The starting design is a 65-residue minibinder set against a type III secretion system chaperone from Thalassomonas.

Target sequence: MNNTTDILNQWLQEISSASDTPLSLDQSHRCFIGTNNNVDLMVCGDPLSENFSVFLHICDMKDITDIEVFQALLALNLKPAYTCGGALAYDEGKQSLILTFSHEYQGLTAREFGNMLENLSQAVAPLQEYVKTLFDDASTSIQEQTAPNPLQMLRI

Starting binder sequence: SLKMYSRGVKGLDLTDDERREHAIAKAELDASENDGDRYRRALAEFKRVFDRLRAIGRARKAARQ

Modelled complex:
Amino acid sequence: MNNTTDILNQWLQEISSASDTPLSLDQSHRCFIGTNNNVDLMVCGDPLSENFSVFLHICDMKDITDIEVFQALLALNLKPAYTCGGALAYDEGKQSLILTFSHEYQGLTAREFGNMLENLSQAVAPLQEYVKTLFDDASTSIQEQTAPNPLQMLRI
Amino acid sequence: SLKMYSRGVKGLDLTDDERREHAIAKAELDASENDGDRYRRALAEFKRVFDRLRAIGRARKAARQ
Repeated sequence: MNNTTDILNQWLQEISSASDTPLSLDQSHRCFIGTNNNVDLMVCGDPLSENFSVFLHICDMKDITDIEVFQALLALNLKPAYTCGGALAYDEGKQSLILTFSHEYQGLTAREFGNMLENLSQAVAPLQEYVKTLFDDASTSIQEQTAPNPLQMLRI
Repeated sequence: SLKMYSRGVKGLDLTDDERREHAIAKAELDASENDGDRYRRALAEFKRVFDRLRAIGRARKAARQ
């Protein structure tokens, strides 16, 4: 509905009123946001939805082919402290890991909307660091898979 | 505090050629969504173009005050 994207556009303008490049939705109902902590956000409205969406780039996954990495990323979605109430997703076209977040318009103020964007933005660096450890551990686990299995060597 | 800004150039004091330069970089970014290497290059270029155009627009605004 046009009213929901108008609300989102109003919130974007209110939280950026002091900026020389104030925030607004484009023709596709999207707003690509930069931040002073080097986080990129994409805010998306959908005129057919009661929810808006936020997408944050976490890391490139170009050379990640290990299925165990993807399994670990899915498991991380069970831990909302790491995902800030969002969900990790893989954008296959861009070969990128993204954090997705969706929330209803109803009951929010522009201030609360801005606080949500700030909280999501602040979660990116710790999440990037944790995901990096998953990539490193998968590389180590591949090397360790060539070691003898202790259960195969049972001799008490 | 966290500051948020648009990566669009609508509010900046730019020439038509400069607005076109931004539009070309944005179009390449949009066209690259199914090619990870192309996307990463397009995103880096789009950010560089935006940062330069934002600096130009700010300098022109300051000179008129």

The binder's N-terminal loop lies along a target strand, making backbone hydrogen bonds to the target's F32, G34 and N36. Its second helix reaches the target's D20, D40, D60 and K62 through salt bridges. All structures and binding outcomes here are predictions from modeled complexes, not measurements. Each design mutates the parent, meaning the best binder so far.

## L12H+N34Q

With L12H+N34Q, does predicted binding drop? Yes, sharply. In the parent, the binder's loop residue L12 rests against the target's T21, while its N34 only grazes the target's G93. The new design has no reliable placement on the target. A polar histidine may suit the T21 contact poorly, but the two mutations cannot be separated.

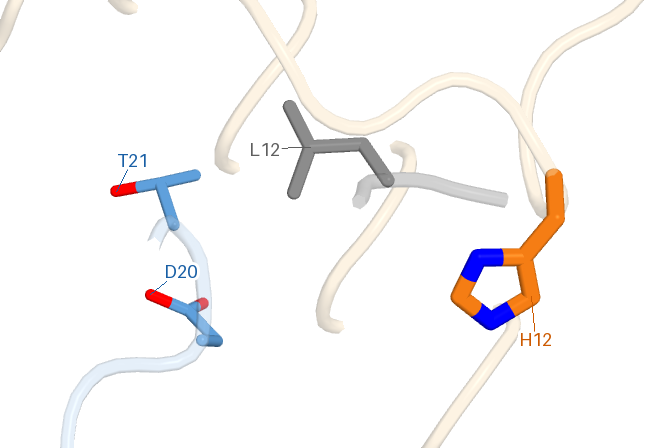
L12H near the target's D20 and T21, overlaid on the parent's pose, with the old side chain gray, the new one orange and target residues blue. Here and below, any dashes link polar atoms that lie close in one sampled model; the discussion ignores those that don't recur across predictions.

## L12F

Which is predicted to bind more tightly, L12F or the parent? The parent. The binder's larger ring keeps the contact with the target's T21 and adds D20, while the binder's R54 loses its salt bridge to that aspartate. The ring may crowd this loop, though the contacts do not settle the cause.

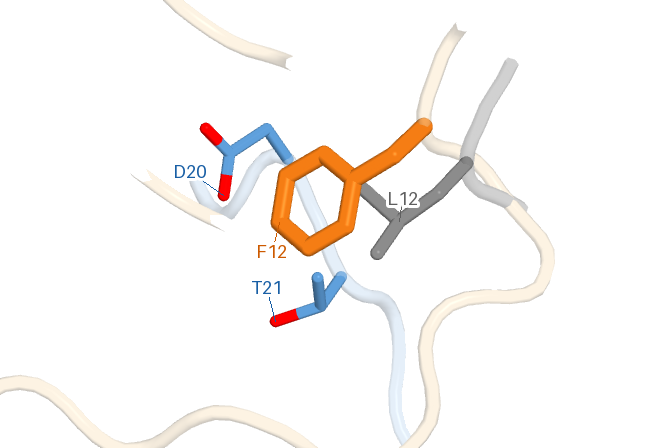
L12F beside the target's D20 and T21.

## Y5K+K47D

Does Y5K+K47D weaken or strengthen modeled binding? It weakens it greatly, leaving no trustworthy pose. In the parent, the binder's Y5 lies against the target's G34 and T35, and K47 in its second helix pairs with the target's D40. Losing the flat ring and setting an acid opposite an acid could both hurt.

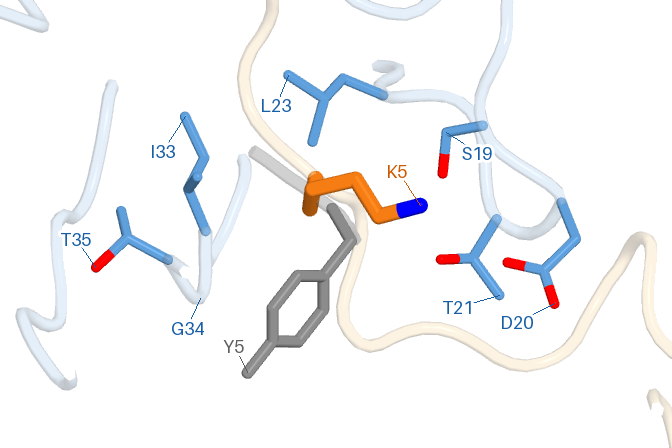
Y5K overlaid on the parent's pose, near the target's T21, I33, G34 and T35.

## R7I

If we make R7I, do we lose predicted affinity? Yes, it falls. The binder's R7 makes a backbone hydrogen bond to the target's F32, leans on F32 and G34, and forms a salt bridge with D40. Isoleucine keeps only the packing against F32. The position probably needs a long, positive side chain to reach the aspartate.

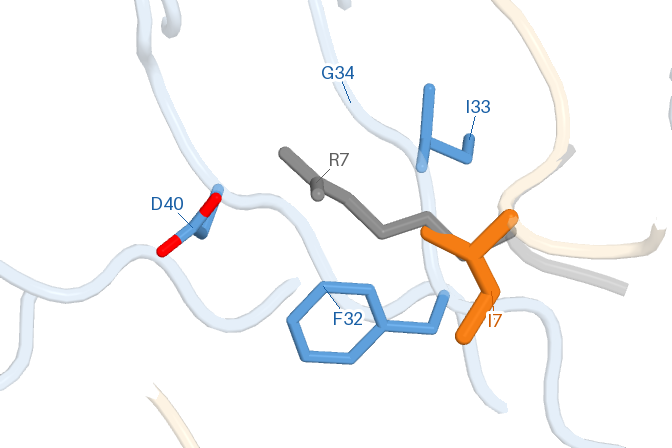
R7I with the target's F32, I33, G34 and D40.

## E33V

Is E33V expected to be enhancing, neutral or detrimental? Detrimental. The binder's loop residue E33 only brushes the target's G93 and K94, whereas valine packs against K94 and gains a backbone hydrogen bond to it. The binder's L43 leaves the target's F32. Removing a negative charge near a lysine may cost more than the new contacts return.

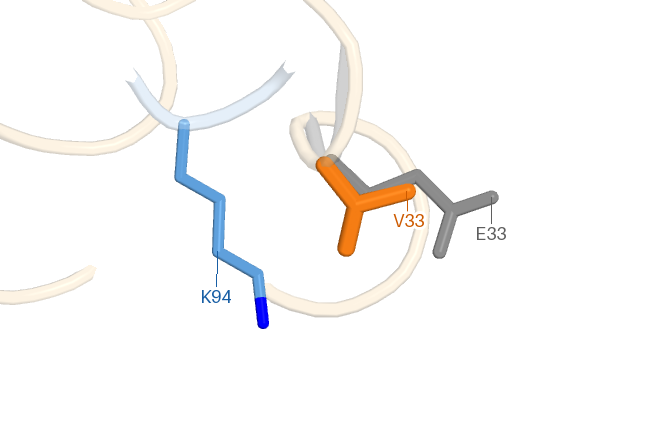
E33V beside the target's K94.

## L29I

Is it true that L29I favors binding in the model? No, it disfavors it. L29, in the binder's first helix, lightly touches the target's F32, and isoleucine makes no lasting contact. Salt bridges appear elsewhere, but the binder's M4 and L43 lose contact with the target's E118 and F32, respectively. Isoleucine branches close to the backbone and may shift how the helix sits.

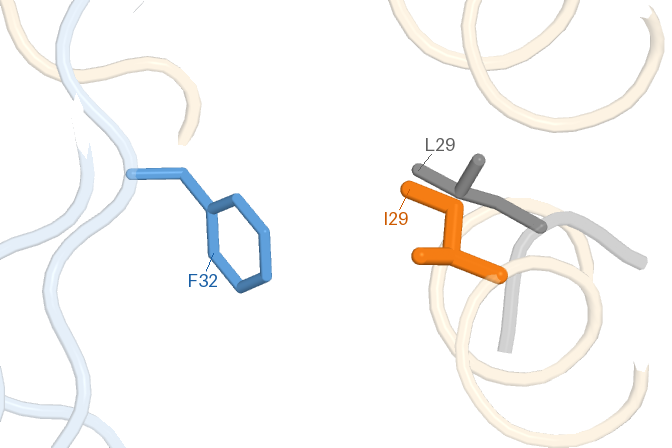
L29I near the target's F32.

## M4Q+K26E

Given M4Q+K26E, does computed binding drop? Yes, it drops. The binder's M4 nestles among the target's I33, L117 and E118, but glutamine moves over to L23, and the binder's loop loses backbone pairing with the target's G34 and N36. Binder position 26 has no stable contact before or after. A polar amide leaving a hydrophobic site is the likelier cause, though it is not tested alone.

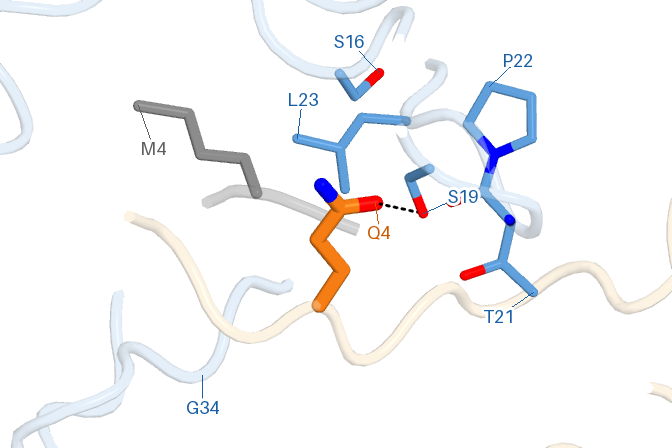
M4Q with the parent overlaid on the new pose, near the target's T21, P22, L23 and G34.

## R40K

Between R40K and the parent, which is predicted to bind more tightly? Neither; they look equivalent. R40, in the binder's second helix, forms a salt bridge with the target's D60, bonds to the backbone of K94 and sits near the like-charged K62. Lysine retains only the salt bridge, suggesting that arginine's other contacts add little on balance.

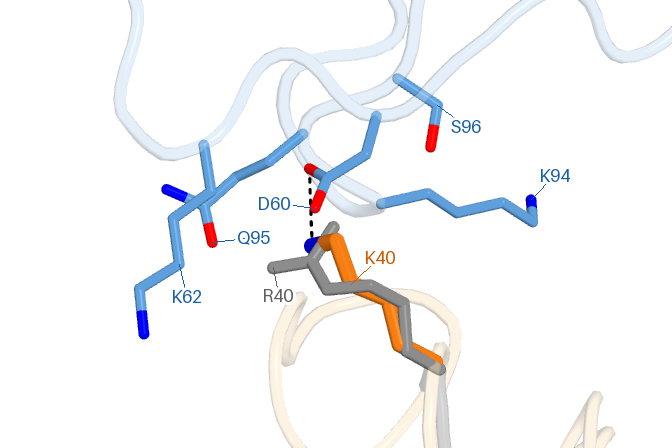
R40K with the target's D60, K62 and K94.

## R7K+R40W

Is R7K+R40W expected to weaken or strengthen binding? Neither; it holds steady. The binder's K7 preserves arginine's contacts, including the salt bridge to the target's D40. Its W40 gives up the salt bridge to the target's D60, but packs against H57, C59 and D60 and hydrogen bonds to D60 and the K94 backbone. Packing may stand in for charge here.

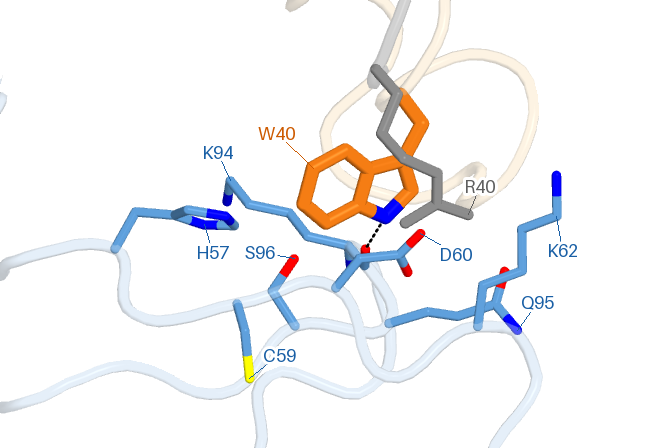
R40W with the target's H57, C59, D60, K62 and K94.

## Y5N+F46Y

Does making Y5N+F46Y cost predicted affinity? Yes, a great deal, and the model cannot place the binder with confidence. Asparagine removes the binder's ring from the target's G34 and T35. Tyrosine adds a hydroxyl to F46, which rests on the target's F32 from the binder's second helix. Either could disturb the packing.

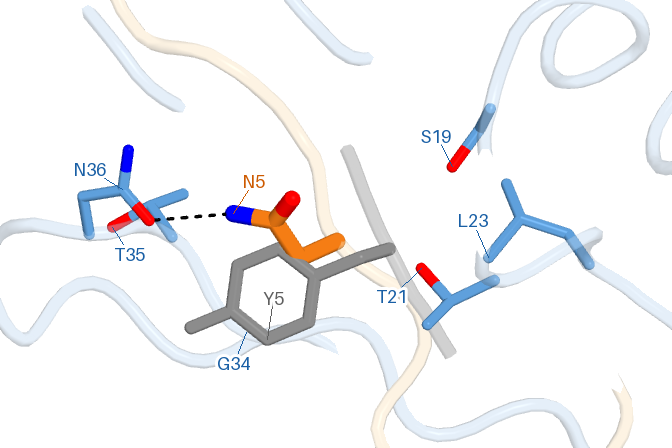
Y5N near the target's T21, L23, G34 and T35.

## Y5D+F50W

Would you class the computed effect of Y5D+F50W as enhancing, neutral or detrimental? Strongly detrimental, with no dependable pose. The binder's Y5 becomes a short acid, and its F50, which just reaches the target's T21, grows bulkier. Each design so far that replaces Y5 fares very poorly, suggesting that a ring over the target's small G34 matters, although each carries a second mutation.

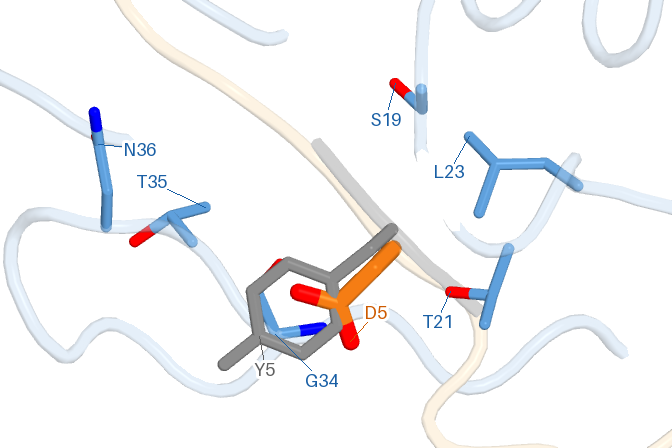
Y5D near the target's T21, L23, G34 and T35.

## R54N

Is it true that R54N improves predicted binding? No, it is about unchanged. This position in the binder's second helix trades a salt bridge with the target's D20 for a glancing contact with T21. The binder's K61 now pairs with D20, perhaps making up the loss.

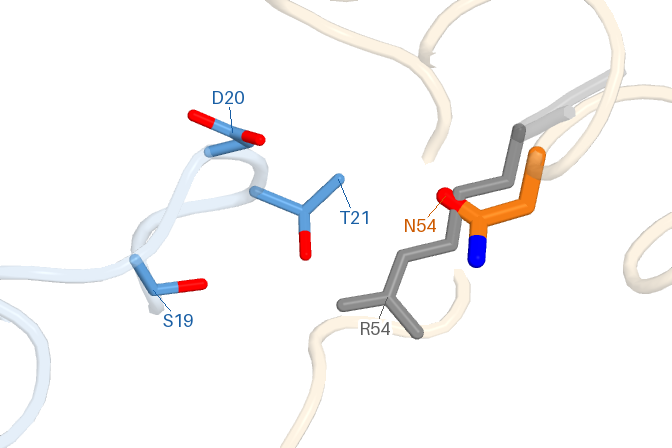
R54N with the target's S19, D20 and T21.

## L2I

With L2I, does modeled binding drop? No, it climbs. Near the binder's N-terminus, isoleucine keeps leucine's contacts with the target's T35, N37 and E118 and adds Q122. Its shape seems to fit better between the target's strand and helix, despite some contacts lost by the binder's R40 and L43. L2I becomes the parent.

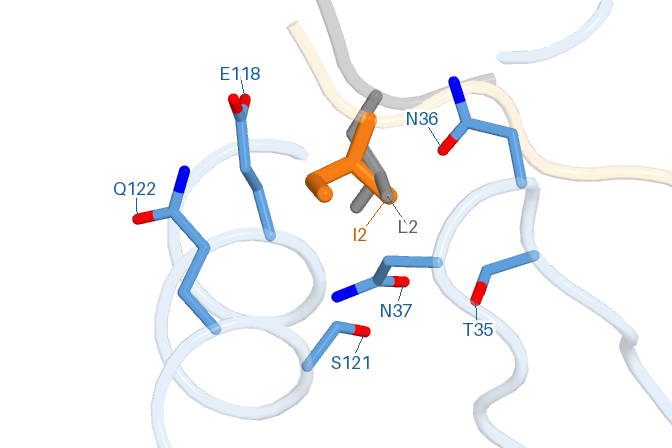
L2I among the target's T35, N37, E118 and Q122.

## M4L

Which should bind more tightly in the model, M4L or the new parent? Neither stands out. The binder's leucine still packs against the target's I33 and L117 but no longer touches E118. Keeping the hydrophobic contacts appears sufficient to match methionine. The parent stays.

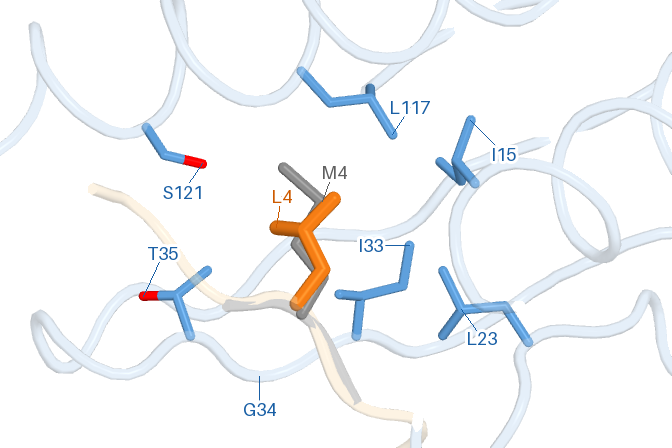
M4L with the target's I15, I33, T35 and L117.

## M4F+L12F

Does M4F+L12F weaken or strengthen predicted binding? It strengthens it. The binder's F4 keeps methionine's contacts and also reaches the target's I15 and T35, while its F12 packs against the target's D20 and T21. The binder's R7 lets go of the target's F32 but still pairs with D40. Since L12F alone is unfavorable in the earlier parent, fuller packing by F4 is the likelier source of the gain, though the two may cooperate. Both mutations carry forward.

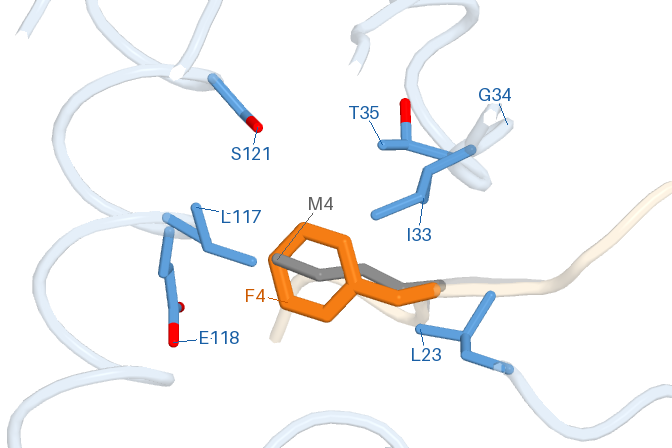
M4F among the target's I33, T35, L117 and E118.

## S1M+K3V

If we make S1M+K3V, is predicted affinity lost? Yes, it falls steeply. Both binder residues keep their backbone hydrogen bonds to the target's N36, and V3 packs against it as K3 does. The contacts do not explain the loss, and neither mutation can be singled out.

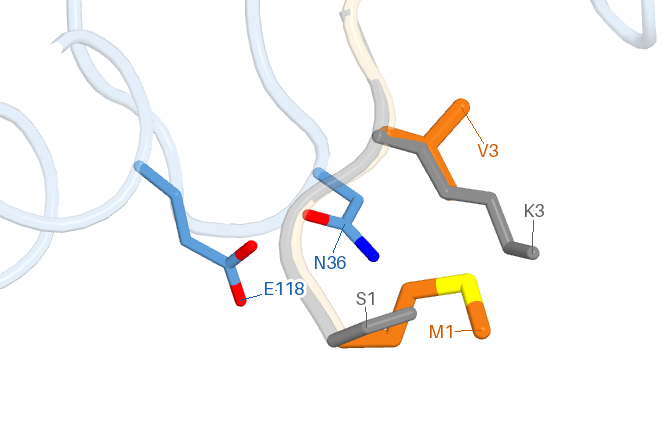
S1M+K3V with the target's N36 and E118.

## The complex and its interface

The best design is L2I+M4F+L12F, predicted to bind far better than the start and modeled with a confident interface.

Final binder sequence: SIKFYSRGVKGFDLTDDERREHAIAKAELDASENDGDRYRRALAEFKRVFDRLRAIGRARKAARQ

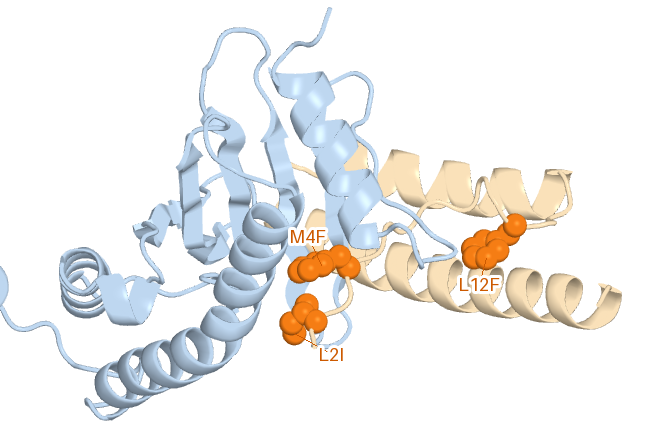
The final complex, with the target pale blue, the binder pale orange and side chains that differ from the start as orange spheres.

The predictions favor a binder whose N-terminal loop pairs with the target's backbone at G34 and N36 and sets hydrophobic side chains beside it. Binder position 2 prefers isoleucine to leucine. Position 4 suits a hydrophobic residue against the target's I33 and L117, with phenylalanine, accompanied by F12, in the best design. Position 5 appears to need its tyrosine, and position 7 an arginine or lysine facing the target's D40. Binder positions 40 and 54 are more forgiving.

The predictions argue against polar replacements at binder positions 4 and 5 and an acid at 47, although all this evidence comes from paired mutations. They also disfavor R7I, L29I, E33V, L12F alone, and the pairs L12H+N34Q and S1M+K3V. Added contacts do not always improve predicted binding, and the gains accompany closer hydrophobic packing between the target's strand and its neighboring helix.